A methionine, with its long, flexible, sulfur-bearing side chain, sits next to an arginine on a helix of our target, the phosphohistidine phosphatase SixA from a gammaproteobacterium.

Here is the target: MKLYVLRHGAAEPLALSDAARRLTPRGEAEVRAVALACAQRLAGLQRIVTSPYQRARQTAAELMRTLNFAGELLVEAALTPAGDAGQVATLIDALGGETLLVSHQPLVGELLCYLTDREDLASMDTANLAALDITACARGGARLLWLQRPPG

And here is the nanobody we start from: QVQLQESGGGLVQTGGSLRLSCKASGRTFSIALMAWSRQAPGKQREFVASILDEIDYEYYSGSVKGRFTVSRDNAKETVYLQMNDLKPEDSAVYYCAAAKRAVFTPGNIPADYWGRGTQVTVSS

We number residues sequentially along each chain, without an antibody numbering scheme. Every structure and outcome you will meet is computed, and none is measured at the bench. Our starting design has no convincing modelled placement on the target.

Round one changes the binder's tyrosine 57 to valine, in CDR2, and gives a weaker predicted hit than the starting design. A large aromatic ring gives way to a short, branched side chain. Neither version is placed reliably, so we have no contacts to explain the loss.

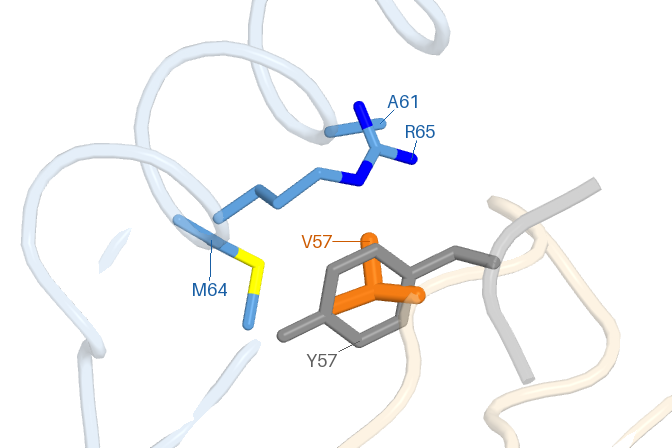
Tyrosine 57 to valine, with the old side chain in gray, the new in orange, and the target's Ala61, Met64 and Arg65 in blue. Throughout, dashed lines are the polar contacts of just the one model drawn; the text goes by what most predictions agree on, which may be fewer bonds.

In round two, tyrosine 57 to proline is expected to weaken binding. Proline removes the aromatic ring and a backbone hydrogen bond donor, and it restricts the loop. With the placement still uncertain, we cannot tell which matters.

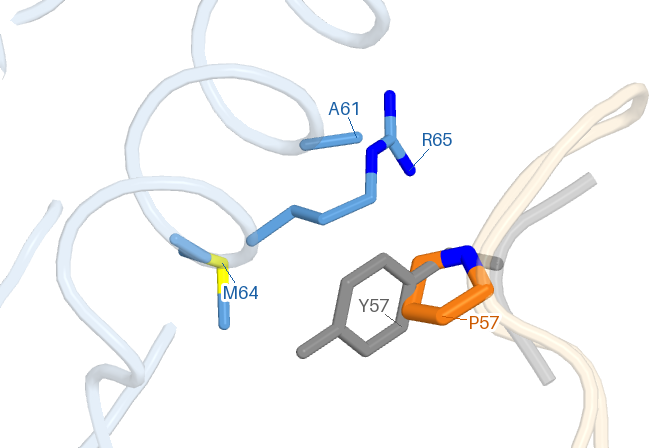
Tyrosine 57 to proline, shown with the target's Ala61, Met64 and Arg65.

Round three takes us to CDR3. With arginine 101 to asparagine, the binder is predicted to grip the target worse. It gives up both reach and positive charge, though we have no trustworthy contacts to tie to either.

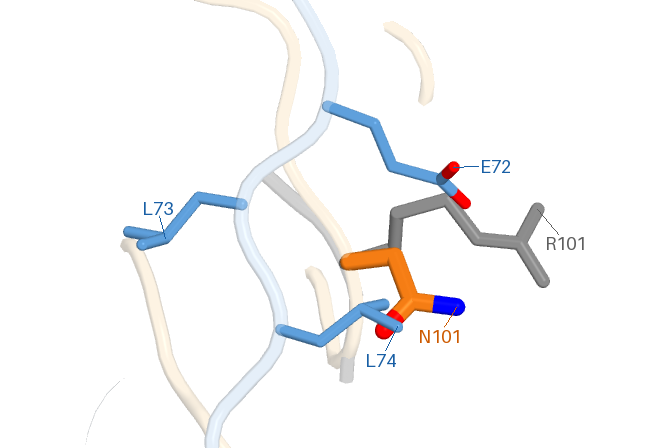
Arginine 101 to asparagine, shown with the target's Glu72, Leu73 and Leu74.

Round four, glutamate 54 to serine in CDR2, gives a predicted hit comparable to the starting design. Removing this negative charge leaves the placement unresolved, and we keep the glutamate.

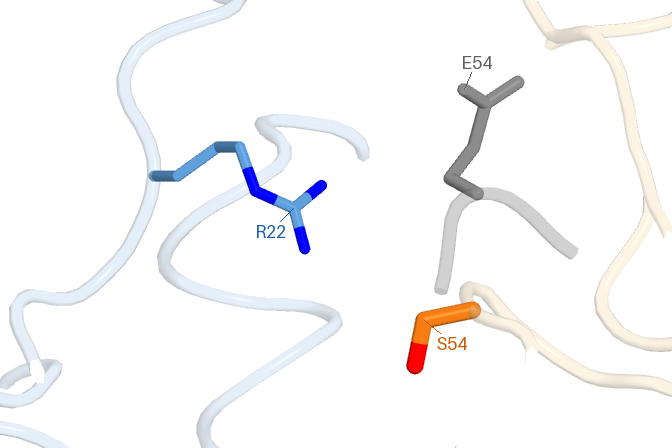
Glutamate 54 to serine, with the old binder laid onto the new pose and the target's Arg22 drawn.

In round five, tyrosine 57 to glutamine is expected to weaken binding. Again we have no dependable contacts. Glutamine can hydrogen bond, as tyrosine can, so we may infer that polarity alone does not replace the ring. The starting design remains the best design so far.

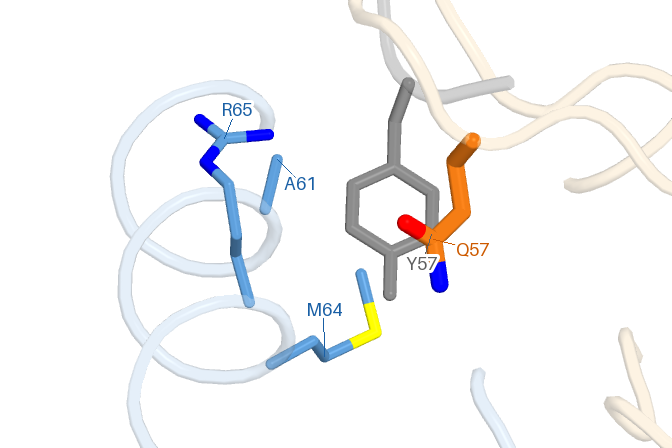
Tyrosine 57 to glutamine, shown with the target's Ala61, Met64 and Arg65.

In round six, with isoleucine 55 to valine in CDR2, the binder is predicted to grip the target far better. A definite pose emerges, in which Val55 rests against the target's Arg57, Gln58 and Ala61. Both side chains are branched and hydrophobic, but valine is one carbon smaller, which may let the loop settle closer to the helix. We carry this change forward.

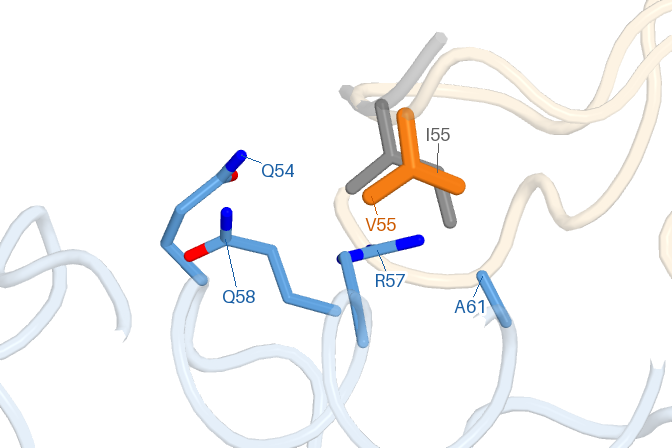
Isoleucine 55 to valine, shown with the target's Gln54, Arg57, Gln58 and Ala61.

Round seven, leucine 52 to threonine in CDR2, gives a far stronger predicted hit than the best design so far. The leucine lies against the target's Met64 and Leu73, whereas the smaller threonine only grazes Leu73, and the binder shifts. Its Val55 now reaches Met64, while its Glu54 meets the target's Val75 and makes a backbone hydrogen bond to Arg57.

In exchange, Glu54 loses a backbone hydrogen bond to the target's Gln54, and the binder's Phe29 lets go of the target's Pro52 and Arg57. Plausibly, trimming one side chain allows its neighbours a better seat. We keep the threonine.

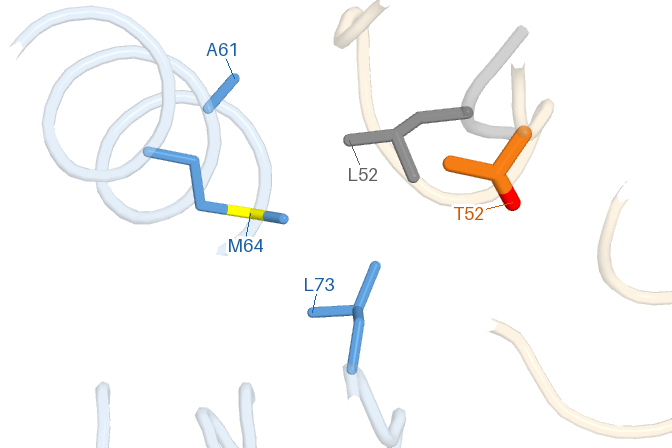
Leucine 52 to threonine, shown with the target's Ala61, Met64 and Leu73.

In round eight, valine 55 to arginine is expected to weaken binding sharply. Valine nestles among the target's Arg57, Ala61, Met64 and Leu73, a largely hydrophobic patch that probably cannot accommodate a long, positive side chain. The binder adopts a different pose, with Arg55 against the target's Ala10, Arg26 and Glu30. It forms a salt bridge to Glu30, but also lies near the like charge of Arg26. Valine stays.

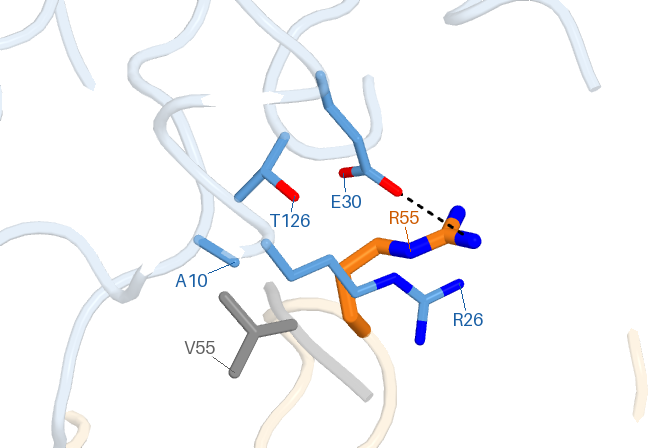
Valine 55 to arginine, with the old binder laid onto the new pose and the target's Ala10, Arg26, Glu30 and Thr126 drawn.

Round nine moves to CDR1. With alanine 32 to lysine, the binder is predicted to grip the target better. Neither residue makes a lasting contact with the target, so the contacts do not explain the gain. Lys32 joins Thr52 and Val55 in the best design so far.

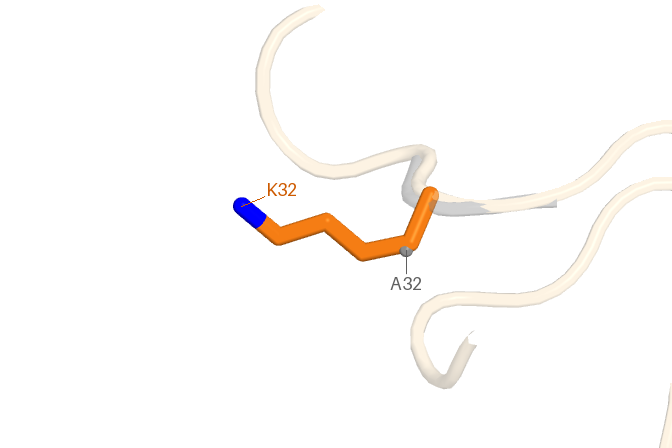
Alanine 32 to lysine, with no target residue close enough to draw.

Round ten, tyrosine 59 to valine in CDR2, gives a weaker predicted hit. The tyrosine lies across a target loop, touching Asn68, Phe69 and Ala70, while valine keeps no consistent contact. It seems too short to span the gap, and we retain the tyrosine.

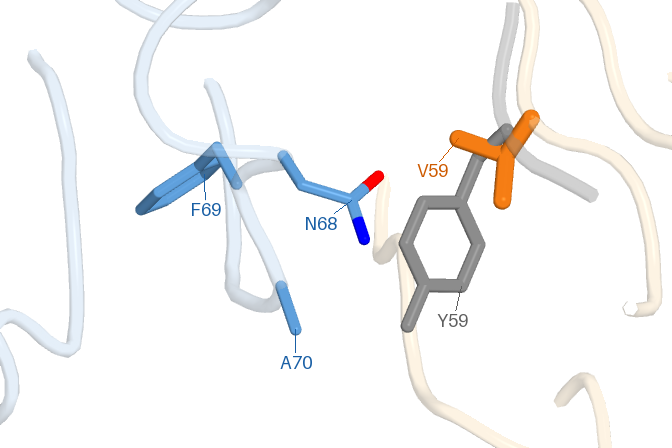
Tyrosine 59 to valine, shown with the target's Asn68, Phe69 and Ala70.

In round eleven, phenylalanine 104 to asparagine in CDR3 is expected to weaken binding greatly. The phenylalanine presses on the target's Met64, and its backbone hydrogen bonds to the backbone of Gly71. Asparagine preserves that bond and adds one from its side chain to the same glycine, but loses the packing.

Elsewhere, the binder's Thr52 settles against Leu73, but its Val55 leaves Met64 and its Asp56 loses a salt bridge to the target's Arg65. The likely lesson is that an added hydrogen bond cannot pay for uncovering the methionine. We keep phenylalanine.

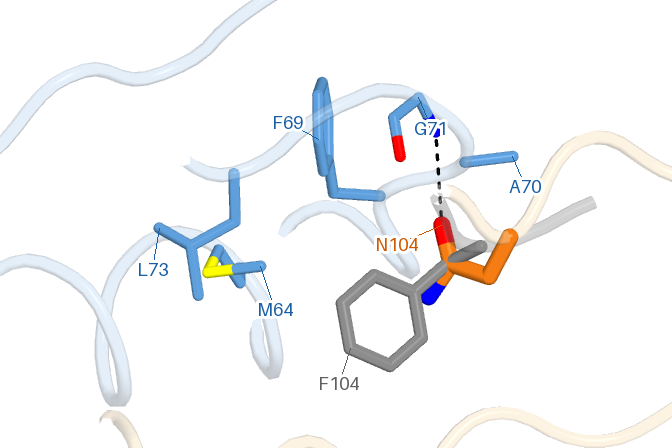
Phenylalanine 104 to asparagine, shown with the target's Met64, Phe69, Ala70, Gly71 and Leu73.

In round twelve, with glutamate 54 to leucine, the binder is predicted to grip the target about the same. In the best design so far, this glutamate simply leans on the target's Val75. Leucine touches both Val75 and Leu73, and shows the backbone hydrogen bond to Arg57 that we met earlier. The extra contacts bring no clear gain, which suggests a tolerant position, and glutamate stays.

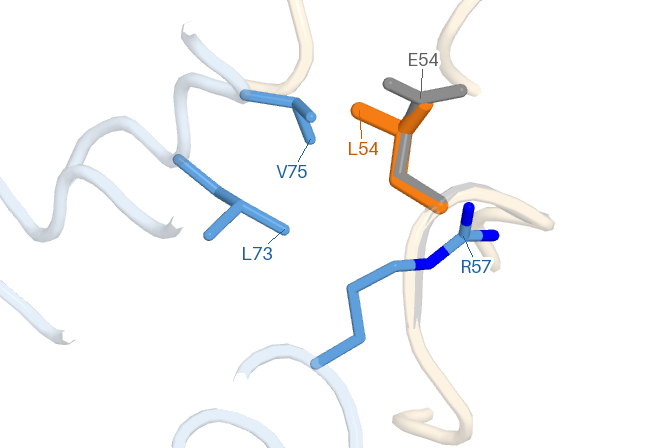
Glutamate 54 to leucine, shown with the target's Arg57, Leu73 and Val75.

Round thirteen, arginine 101 to aspartate, gives a far weaker predicted hit than the best design so far. The arginine forms a salt bridge with the target's Glu72, and with aspartate the binder can no longer be placed reliably. Reversing the charge would put two acids near each other. Since neutral asparagine also fares worse in the starting design, the long, positive side chain probably matters in itself. We retain it.

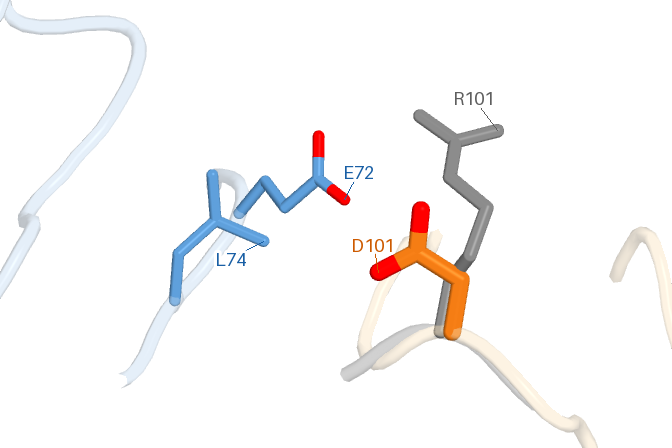
Arginine 101 to aspartate, with the variant laid onto the earlier design's pose and the target's Glu72 and Leu74 drawn.

In round fourteen, tyrosine 57 to tryptophan is expected to weaken binding severely. Tyrosine fits against the target's Met64, Arg65 and Phe69, and hydrogen bonds to the backbone of Phe69. With tryptophan, no convincing pose remains. Its larger ring system lacks the hydroxyl, so, recalling valine, proline and glutamine, we infer that this position favors tyrosine's combination of shape and polar tip. Tyrosine stays.

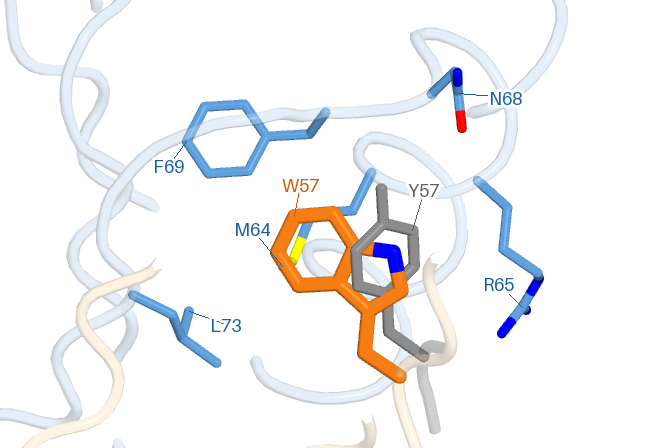
Tyrosine 57 to tryptophan, with the variant laid onto the earlier design's pose and the target's Met64, Arg65, Asn68, Phe69 and Leu73 drawn.

In round fifteen, with valine 55 to aspartate, the binder is predicted to grip the target far worse. Valine's seat among the target's Arg57, Ala61, Met64 and Leu73 gives way to an uncertain placement. Aspartate is similar in size, but burying its charge here is probably too costly, even with an arginine nearby. We keep valine.

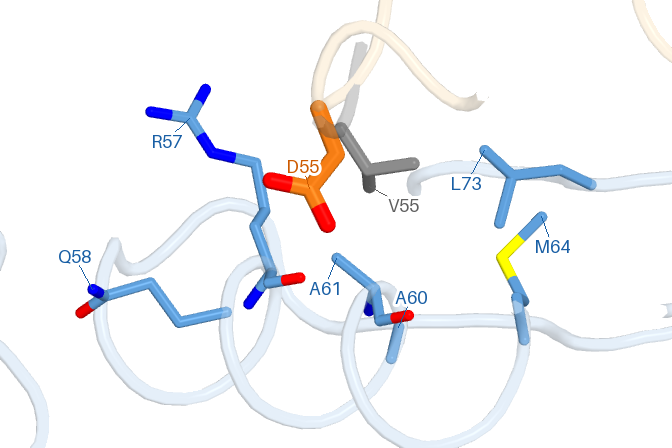
Valine 55 to aspartate, with the variant laid onto the earlier design's pose and target residues including Arg57, Ala61, Met64 and Leu73 drawn.

Our best design overall therefore carries three changes: isoleucine 55 to valine, leucine 52 to threonine and alanine 32 to lysine. It is predicted to bind far better than the starting design, with a confidently modelled interface.

Here is its sequence: QVQLQESGGGLVQTGGSLRLSCKASGRTFSIKLMAWSRQAPGKQREFVASITDEVDYEYYSGSVKGRFTVSRDNAKETVYLQMNDLKPEDSAVYYCAAAKRAVFTPGNIPADYWGRGTQVTVSS

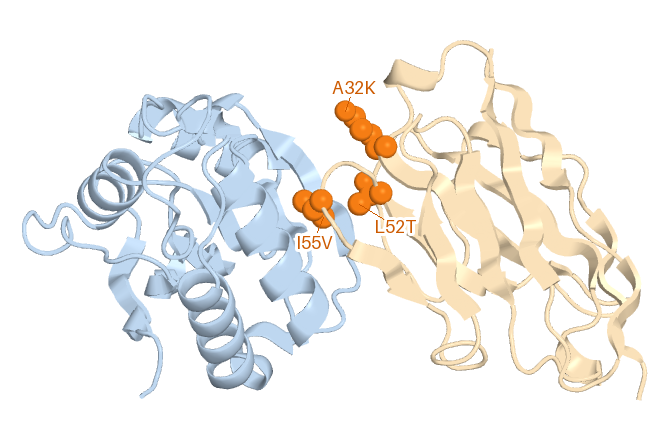
The whole final complex, with the target in pale blue, the binder in pale orange and the side chains that differ from the start as orange spheres.

So what does this target want? The predictions favor a binder that covers Met64 with hydrophobic and aromatic side chains: a compact valine at 55, a tyrosine at 57 that also bonds to the target's backbone, and a phenylalanine at 104. Nearby, they prefer the smaller threonine to leucine at 52, and a tyrosine at 59 to reach the target's loop.

Around that core they favor matched charges, with the binder's Arg101 facing Glu72 and its Asp56 facing Arg65, although we never vary Asp56. CDR3 also follows the target's strand, with backbone hydrogen bonds from Ala102 to Leu73 and from Phe104 to Gly71, and with Val103 against Glu72. Binder position 54 appears forgiving, and lysine at 32 is favored for reasons we cannot see.

What the predictions discourage is charge or extra bulk at 55, losing the positive charge at 101, trading the rings at 59 or 104 for small side chains, and replacing the tyrosine at 57, even with a larger aromatic residue.